User: The target is a DUF3219 domain-containing protein from Paenibacillus, possibly just one domain of it. The binder is a nanobody of 121 residues. Numbering counts straight along each chain.
Target: MTHSDTPVLIRLGDLEIQATQYEDKLFSPSGNSSEPERKWISFDFVITGGQEYHDVTTLLYHPTVEVQVPDRQLQFQAAVHNYFTSVPRLEKDSDTVDVHLELIETIPSNG
Starting nanobody: QVQLVESGGGSVQAGGSLRLSCAASGYTYSIIEIAWFRQAPGKGDERVAVIDIRSGSTNYADSVKGRFTISQDNAKNTVYLQMNSLKPEDTALYYCASLYRDEDEGVRPNWGQGTQVTVSS

Predicted structure:
């Protein structure tokens, strides 16, 4: 399936990302009819070395992050489900890393 | 599951050096990267350095660039933070953390207990 070449704006906490290959769906928990469906998003983007790399990769250490996708009218708390990169080569600020992220809506525990 | 144990903290005069170690055990092949964070009194966490385990690529916070070096020893499942030219503002609790892949829950962080670094004037 080919997505539009127009980037999709995604906000992760305070970070803004122009994403490609964007996809969203409702994730159905297997084997557990009492659990709600969870929002899931998947997307690619490019980051530069230096501060952008630092800010984006630091976010992966939070247990949850707020996701906003204004063009899709989505807002939810999520955890990182998958994270892949090209091999990072970050000798100069102009060096880039290709990133793939998947985020899945968190269910509040013991709530 | 992955376990992380820090060592090498202590007290040092400004201008001095320390080397911190973060030893990983358990399901270490699921580890994607290891990072060092610090928390100074009354401040939030700051990630100071990270190493991608697969490639060895590193990244540093601006506050420590040129002074701190993160490295790995694959034979020992250990990551080091060499801290040179230490300043009193480097005083903090230093934690190592990993990102690892959990079969059921996806990519997750894991944290060590922390080791204190105190830099006196």
């Amino acid at each position: 399936m080919t997505h539009s070449d127009t980037p999709v704006l995604i906000r992760l906490g305070d970070l803004e990302i122009q994403a490609t290959q964007y996809e969203d769906k409702l994730f159905s928990p297997s084997g557990n009819s009492s659990e709600p469906e969870r929002k899931w998003i998947s997307f690619d983007f490019v980051i530069t070395g230096g501060q952008e790399y630092h800010d984006v990769t630091t976010l992966l250490y939070h247990p949850t992050v707020e996701v906003q996708v204004p063009d899709r009218q989505l807002q939810f708390q999520a955890a990182v489900h998958n994270y892949f990169t090209s091999v990072p080569r970050l000798e100069k600020d102009s060096d880039t890393v290709d990133v793939h992220l998947e985020l899945i809506e968190t269910i509040p525990s013991n709530g | 599951q992955v376990q992380l144990v820090e060592s090498g903290g202590g007290s040092v005069q400004a201008g001095g050096s320390l080397r911190l170690s973060c030893a990983a055990s358990g399901y270490t092949y699921s580890i994607i990267e290891i990072a060092w964070f610090r928390q100074a009194p009354g401040k939030g966490d700051e990630r100071v350095a990270v190493i991608d385990i697969r490639s060895g690529s590193t990244n540093y916070a601006d506050s420590v660039k040129g002074r701190f070096t993160i490295s790995q020893d694959n034979a020992k499942n250990t990551v080091y933070l060499q801290m040179n030219s230490l300043k009193p503002e480097d005083t903090a609790l230093y934690y190592c953390a990993s990102l690892y892949r959990d079969e059921d829950e996806g990519v997750r962080p894991n944290w060590g207990q922390g080791t204190q670094v105190t830099v006196s004037s």
Where does the nanobody sit?

Reply: In the starting model it covers a target helix, touching Y53, T57, T58, L60 and Y61, and a neighbouring strand, through V80, N82 and F84. Target P88 lies at the edge. Y61 is the hub: binder E33 hydrogen-bonds to it, while F37, A97, L99, P109 and W111 pack against it. R101 hydrogen-bonds to target N82. The structures are modelled, and every verdict on binding comes from scoring a predicted interface, not from an experiment.

User: Start with S55G. S55, in CDR2, makes only slight contact with target V87 and P88. Does the variant represent a predicted improvement in binding?

Reply: No; predicted binding is neither better nor worse, so the baseline stays. G55 has no steady target contact. Probably the serine contributed too little for its loss to matter.

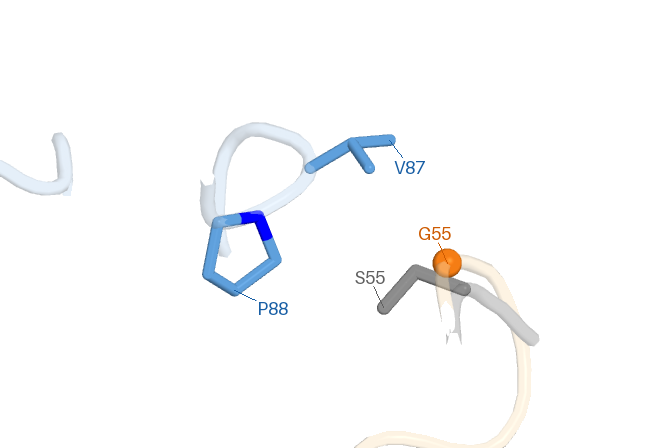
Close-up of S55G, with the old side chain gray, the new one orange and target residues V87 and P88 blue. These views use one predicted model apiece and draw its polar contacts as dashes; the text follows the consensus of the predictions, so the two can differ.

User: Next, T58S/N59S/L99A/G106D. In CDR2, T58 grazes target L90 and N59 packs on Y53. In CDR3, L99 packs on L60 and Y61, and G106 grazes H81. Is this variant predicted to be a poorer binder than the baseline?

Reply: Yes, a much poorer one, and the baseline is kept. The model can't place the new side chains with confidence, so contacts don't explain the drop. Trimming L99 removes greasy bulk, which may hurt, but four replacements came together and none can be singled out.

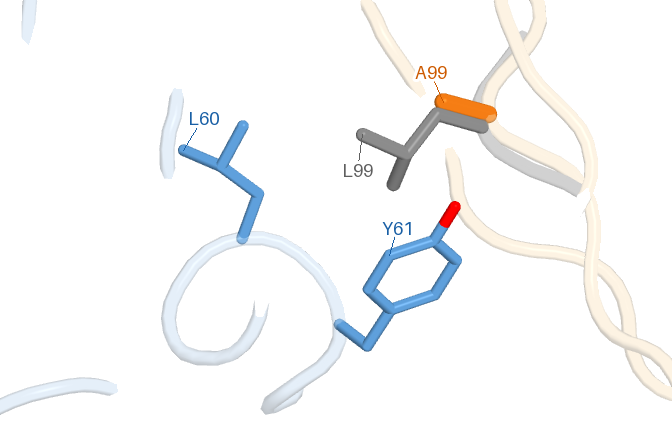
Close-up of L99A, the variant laid onto the earlier design's pose, with target residues L60 and Y61.

User: Now P109I. P109, in CDR3, packs on target Y61. Would isoleucine be expected to hurt the binder's grip?

Reply: Yes, it is predicted to weaken binding, so the baseline is unchanged. I109 has no reliable modelled position. Perhaps proline's compact, rigid ring suits the space beside Y61 better than a flexible chain.

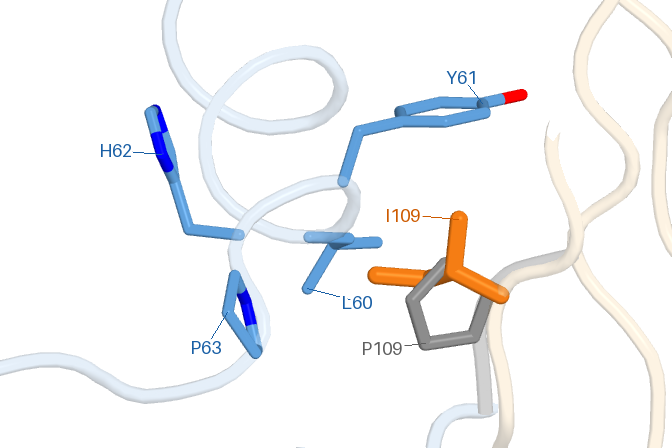
Close-up of P109I, with target residues L60, Y61, H62 and P63.

User: A35M is next. A35, in CDR1, only brushes target Y61. Does the replacement impair predicted binding?

Reply: Yes, binding is predicted to be badly impaired, and the baseline stands. M35 isn't confidently placed either, but methionine is much larger than alanine, so crowding is a plausible cause.

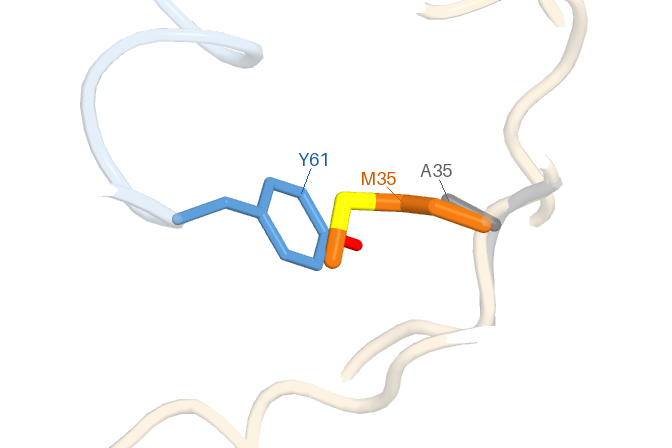
Close-up of A35M, the variant laid onto the earlier design's pose, with target residue Y61.

User: Back to P109, which packs on target Y61, this time as P109L. Does leucine represent a predicted improvement?

Reply: No, a regression, and the baseline remains. L109's position is uncertain. Since leucine is as greasy as isoleucine, greasiness alone seems not to be what this position needs.

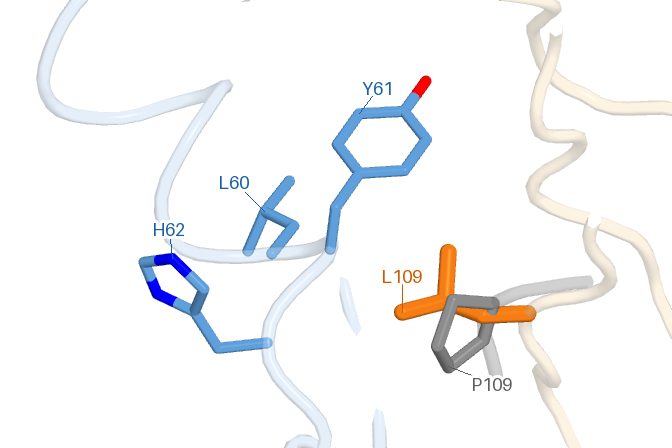
Close-up of P109L, the variant laid onto the earlier design's pose, with target residues L60, Y61 and H62.

User: Then I34V/D52A/T58D/R101N. I34, in CDR1, has no steady target contact. In CDR2, D52 grazes P88 and T58 grazes L90. In CDR3, R101 hydrogen-bonds to target N82 and packs on F84. Is this a poorer binder than the baseline, by prediction?

Reply: Yes, a poorer binder, and the baseline carries on. None of the four new side chains has a confident pose. R101N gives up both length and positive charge at the busiest of these positions, so it is a suspect, but the step can't separate it from the others.

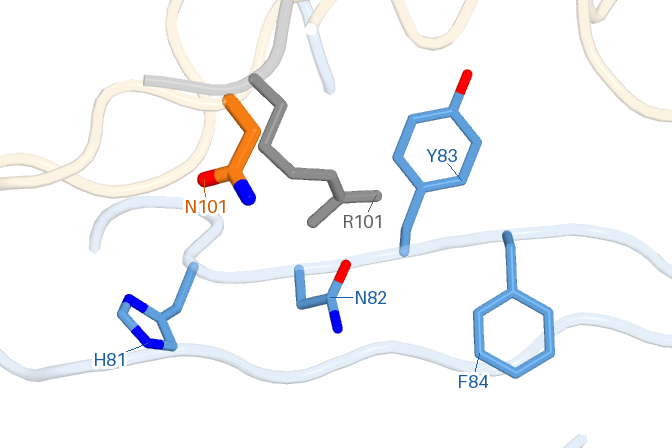
Close-up of R101N, with target residues H81, N82, Y83 and F84.

User: What about L99R? L99 packs on target L60 and Y61. Would arginine be expected to hurt the grip?

Reply: Yes, it is predicted to weaken binding, so L99 stays in the baseline. R99 can't be placed reliably. A likely reason is that a charged side chain is a poor substitute for a greasy one beside L60 and Y61.

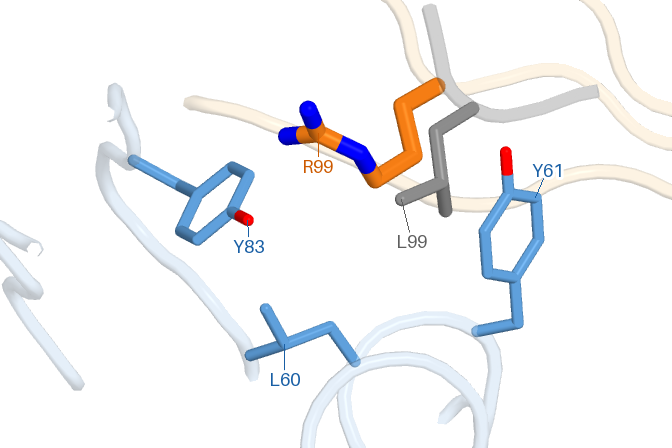
Close-up of L99R, with target residues L60, Y61 and Y83.

User: And N59I? N59 packs on target Y53. Does the replacement impair predicted binding?

Reply: Yes, binding is predicted to be impaired, and N59 is kept. I59 lacks a confident pose. Isoleucine can't hydrogen-bond through its side chain, so lost polarity may be the problem.

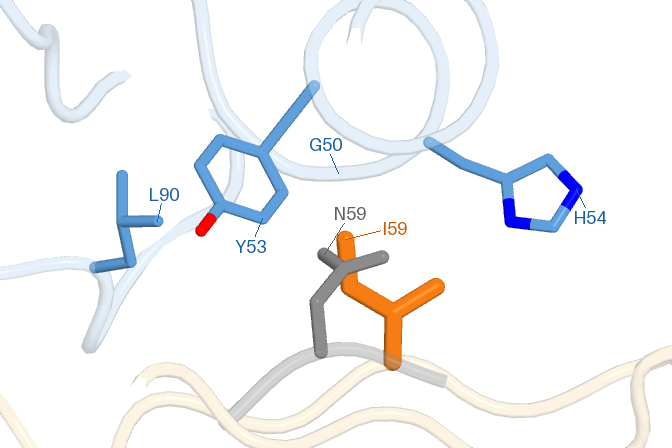
Close-up of N59I, with target residues G50, Y53, H54 and L90.

User: Next is E33Q, in CDR1, where E33 hydrogen-bonds to target Y61. Does it represent a predicted improvement?

Reply: Yes, an improvement, and E33Q becomes the new baseline. Q33 keeps the hydrogen bond to Y61. Elsewhere, R47 gains one to target H54 and N59 one to the backbone of G50, while S57 trades its contacts with P88 for a hydrogen bond to the backbone of L90. Glutamate's negative charge was apparently not needed here.

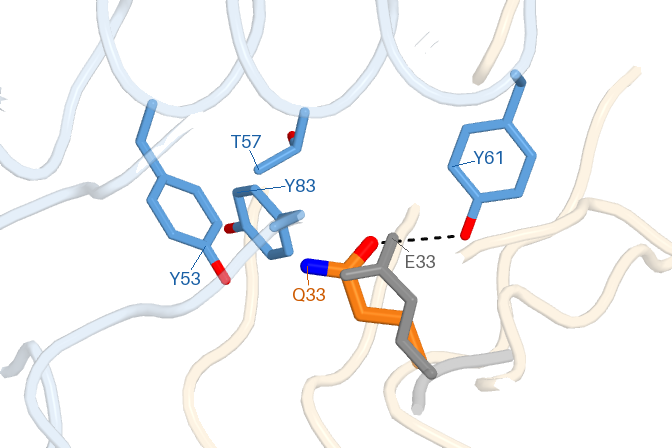
Close-up of E33Q, with target residues Y53, T57, Y61 and Y83.

User: On that baseline, take V50E. V50, in CDR2, lightly touches target Y53, T57 and Y61. Is the variant predicted to be a poorer binder?

Reply: No, it is a far better binder by prediction, and E50 joins the baseline. E50 hydrogen-bonds to target H54 and packs on it. Q33 now also hydrogen-bonds to T57, and R47 packs on Y61 and bonds to the backbone of H54. A35 and N59 lose some contacts. The likely gain is an acidic group facing polar partners that valine couldn't engage.

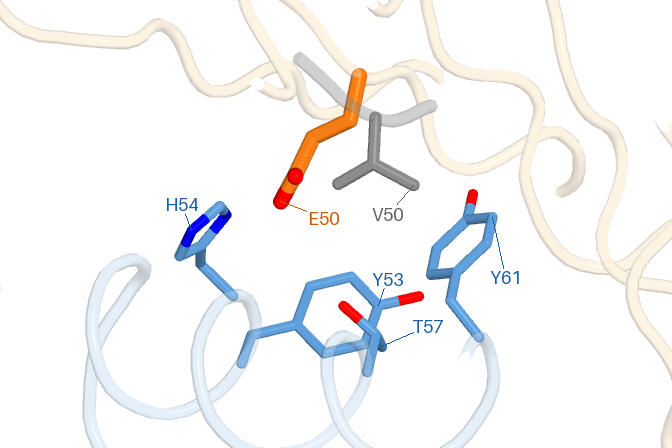
Close-up of V50E, with target residues Y53, H54, T57 and Y61.

User: Now S55Y. In this baseline S55 packs on target P88 and hydrogen-bonds to its backbone. Would tyrosine be expected to hurt the grip?

Reply: Yes, it is predicted to weaken binding severely, so S55 remains. Y55 still packs on P88 but loses the hydrogen bond, and D52 no longer packs there. Tyrosine's bulk probably disturbs this edge.

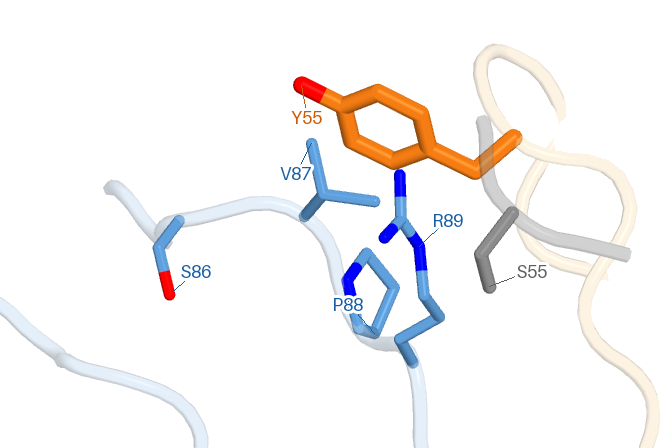
Close-up of S55Y, with target residues S86, V87, P88 and R89.

User: Then Q33I/S55Q/S57F/L99V. Q33 hydrogen-bonds to target T57 and Y61 and packs on Y61. S55 contacts P88 as before, S57 hydrogen-bonds to the backbones of P88 and L90, and L99 packs on L60 and Y61. Does this set impair predicted binding?

Reply: No, it improves predicted binding, and all four replacements enter the baseline. I33 packs on target T57, Q55 hydrogen-bonds to the backbone of T85, F57 packs on G49, Y53 and V97, and V99 keeps L60 and Y61. E50 moves from H54 to T57 and Y53, and D52 switches its hydrogen bond from Y53 to T85. F57's new aromatic packing may help, but this step can't divide the credit.

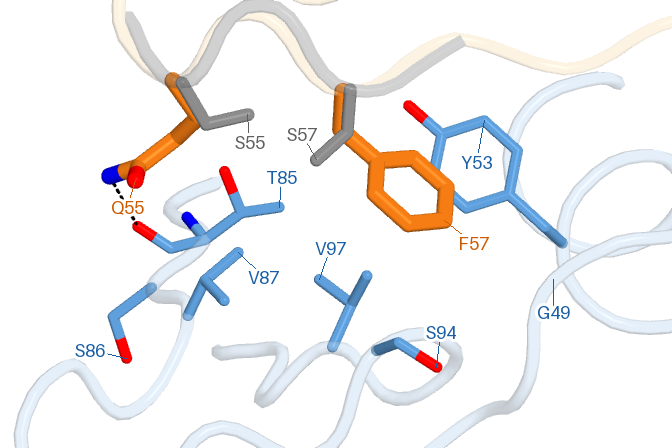
Close-up of S57F and S55Q, the old binder laid onto the new pose, with target residues G49, Y53, T85, S86, V87, S94 and V97.

User: Next, A35F/R54S/F57S/P109W. A35 brushes target Y61, R54 brushes T85, F57 packs on G49, Y53 and V97, and P109 packs on Y61. Does this represent a predicted improvement?

Reply: No, a large regression, and the baseline is untouched. No new side chain is confidently placed. Added bulk at 35 and 109 and lost aromatic packing at 57 could each contribute, but the blame can't be apportioned.

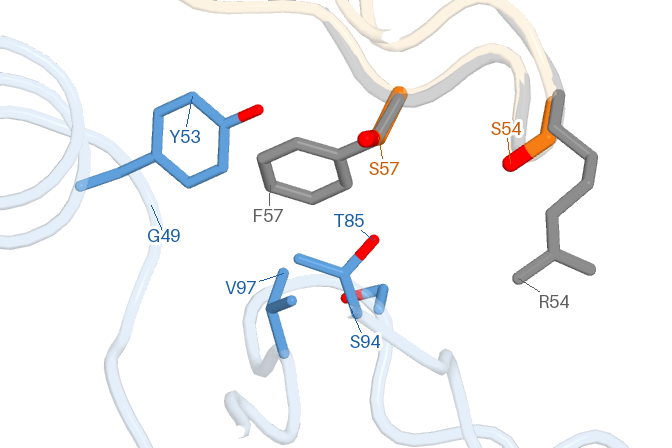
Close-up of F57S and R54S, the variant laid onto the earlier design's pose, with target residues G49, Y53, T85, S94 and V97.

User: Consider I33Q alone. I33 packs on target T57. Is the variant predicted to be a poorer binder than the baseline?

Reply: Yes, a poorer binder, so I33 stays. Yet Q33 hydrogen-bonds to target Y53, T57 and Y61 and packs on Y61, so the contact list doesn't explain the result. One possibility is that burying a polar side chain costs more than those bonds return.

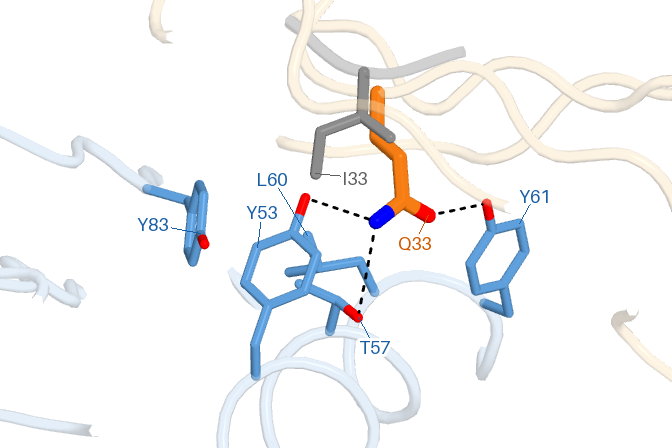
Close-up of I33Q, with target residues Y53, T57, L60, Y61 and Y83.

User: A35M again, now on this baseline, with A35 still brushing target Y61. Would it be expected to hurt the grip?

Reply: Yes, it is again predicted to weaken binding greatly, and A35 is retained. M35 has no confident pose, but the result repeats in a changed interface, which fits a position with little room.

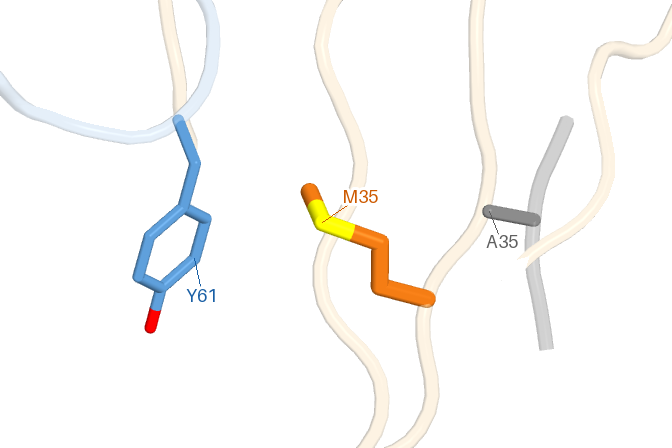
Close-up of A35M on the later baseline, with target residue Y61.

User: V107I, then. V107, in CDR3, packs on target L60, V80 and N82, and its backbone pairs with that of V80. Does the replacement impair predicted binding?

Reply: No; predicted binding is left intact, and the baseline keeps V107. I107 preserves all those contacts and adds packing on Y83. The two side chains are similar in shape and greasiness, which probably explains the tie.

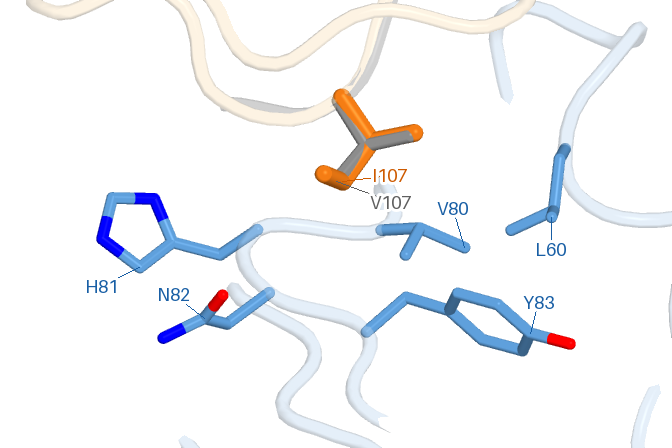
Close-up of V107I, with target residues L60, V80, H81, N82 and Y83.

User: How about F57D? F57 packs on target G49, Y53 and V97. Does aspartate represent a predicted improvement?

Reply: No, a large regression, so F57 holds its place. D57 merely grazes Y53 and V87, and N59 stops packing on G50. New contacts from A35 and E50 to Y61 don't make up for it. A small charged group likely can't replace a broad aromatic one here.

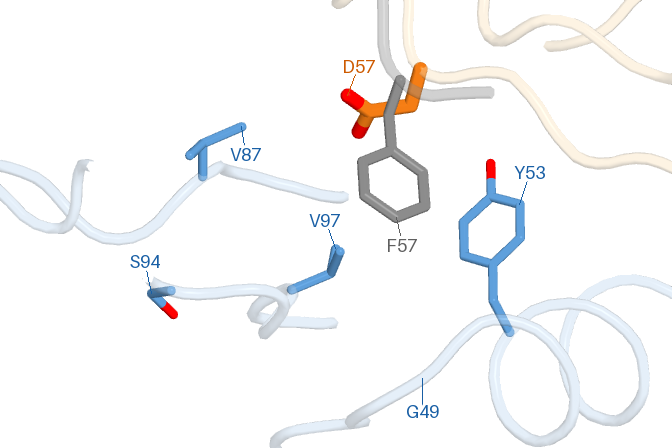
Close-up of F57D, with target residues G49, Y53, V87, S94 and V97.

User: And E50V? E50 packs on target Y53 and hydrogen-bonds to T57. Is the variant predicted to be a poorer binder?

Reply: Yes, a much poorer one, and E50 is kept. V50 only skims Y53 and T57. R47 no longer packs on Y61, nor N59 on G50, though I33 and A35 gain contacts with Y61. Valine can't supply the lost hydrogen bond, which is the probable reason.

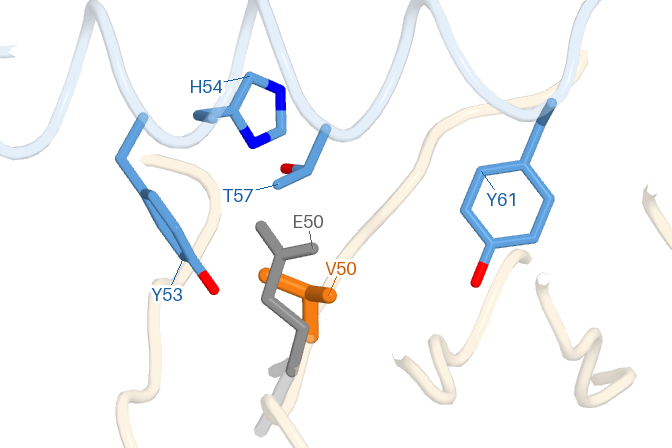
Close-up of E50V, with target residues Y53, H54, T57 and Y61.

User: Now G106D. G106, in CDR3, lightly touches target V80 and H81. Would it be expected to hurt the grip?

Reply: Yes, it is predicted to weaken binding, and the baseline stands. D106 actually gains a hydrogen bond to H81, so contacts don't explain the loss. Glycine's unusual backbone freedom may matter more.

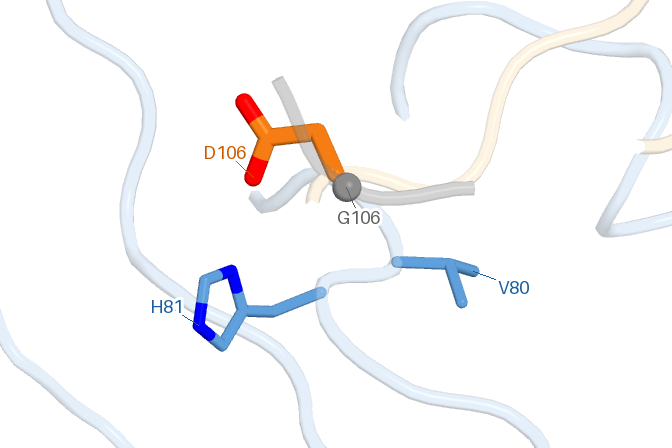
Close-up of G106D, with target residues V80 and H81.

User: Which design comes out best?

Reply: The baseline set by Q33I/S55Q/S57F/L99V. Against the starting nanobody it carries E33I, V50E, S55Q, S57F and L99V, and it is predicted to bind far better, with a confidently modelled interface.
Final nanobody: QVQLVESGGGSVQAGGSLRLSCAASGYTYSIIIIAWFRQAPGKGDERVAEIDIRQGFTNYADSVKGRFTISQDNAKNTVYLQMNSLKPEDTALYYCASVYRDEDEGVRPNWGQGTQVTVSS

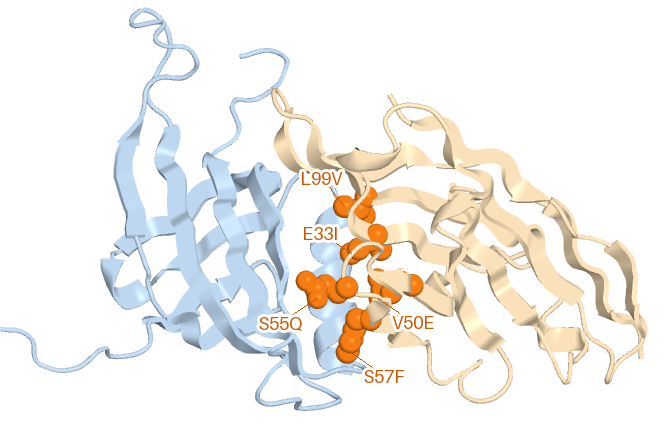
The whole final complex, with the target pale blue, the binder pale orange and the side chains that differ from the start as orange spheres.

User: So what does this target want from a binder?

Reply: The predictions favor a greasy centre around target Y61 with polar contacts about it. Position 50 wants glutamate: gaining it helps greatly and losing it hurts greatly. Position 57 favors a broad aromatic, and aspartate fails badly there. Position 33 works best neutral, with isoleucine ahead of glutamine in the final setting.

Position 99 suits leucine or valine, not arginine. Position 107 accepts valine or isoleucine. Proline at 109 is preferred to leucine or isoleucine, and asparagine at 59 to isoleucine. R47 and R101 supply hydrogen bonds to the helix and strand, so keeping them looks sensible, though R101 was changed only alongside others and R47 never.

Avoid methionine at 35, where alanine's small size seems to matter, and aspartate at 106. At 55, glycine is tolerated and tyrosine is not; glutamine looks suitable, but it arrived with three other replacements, so its own share is unknown.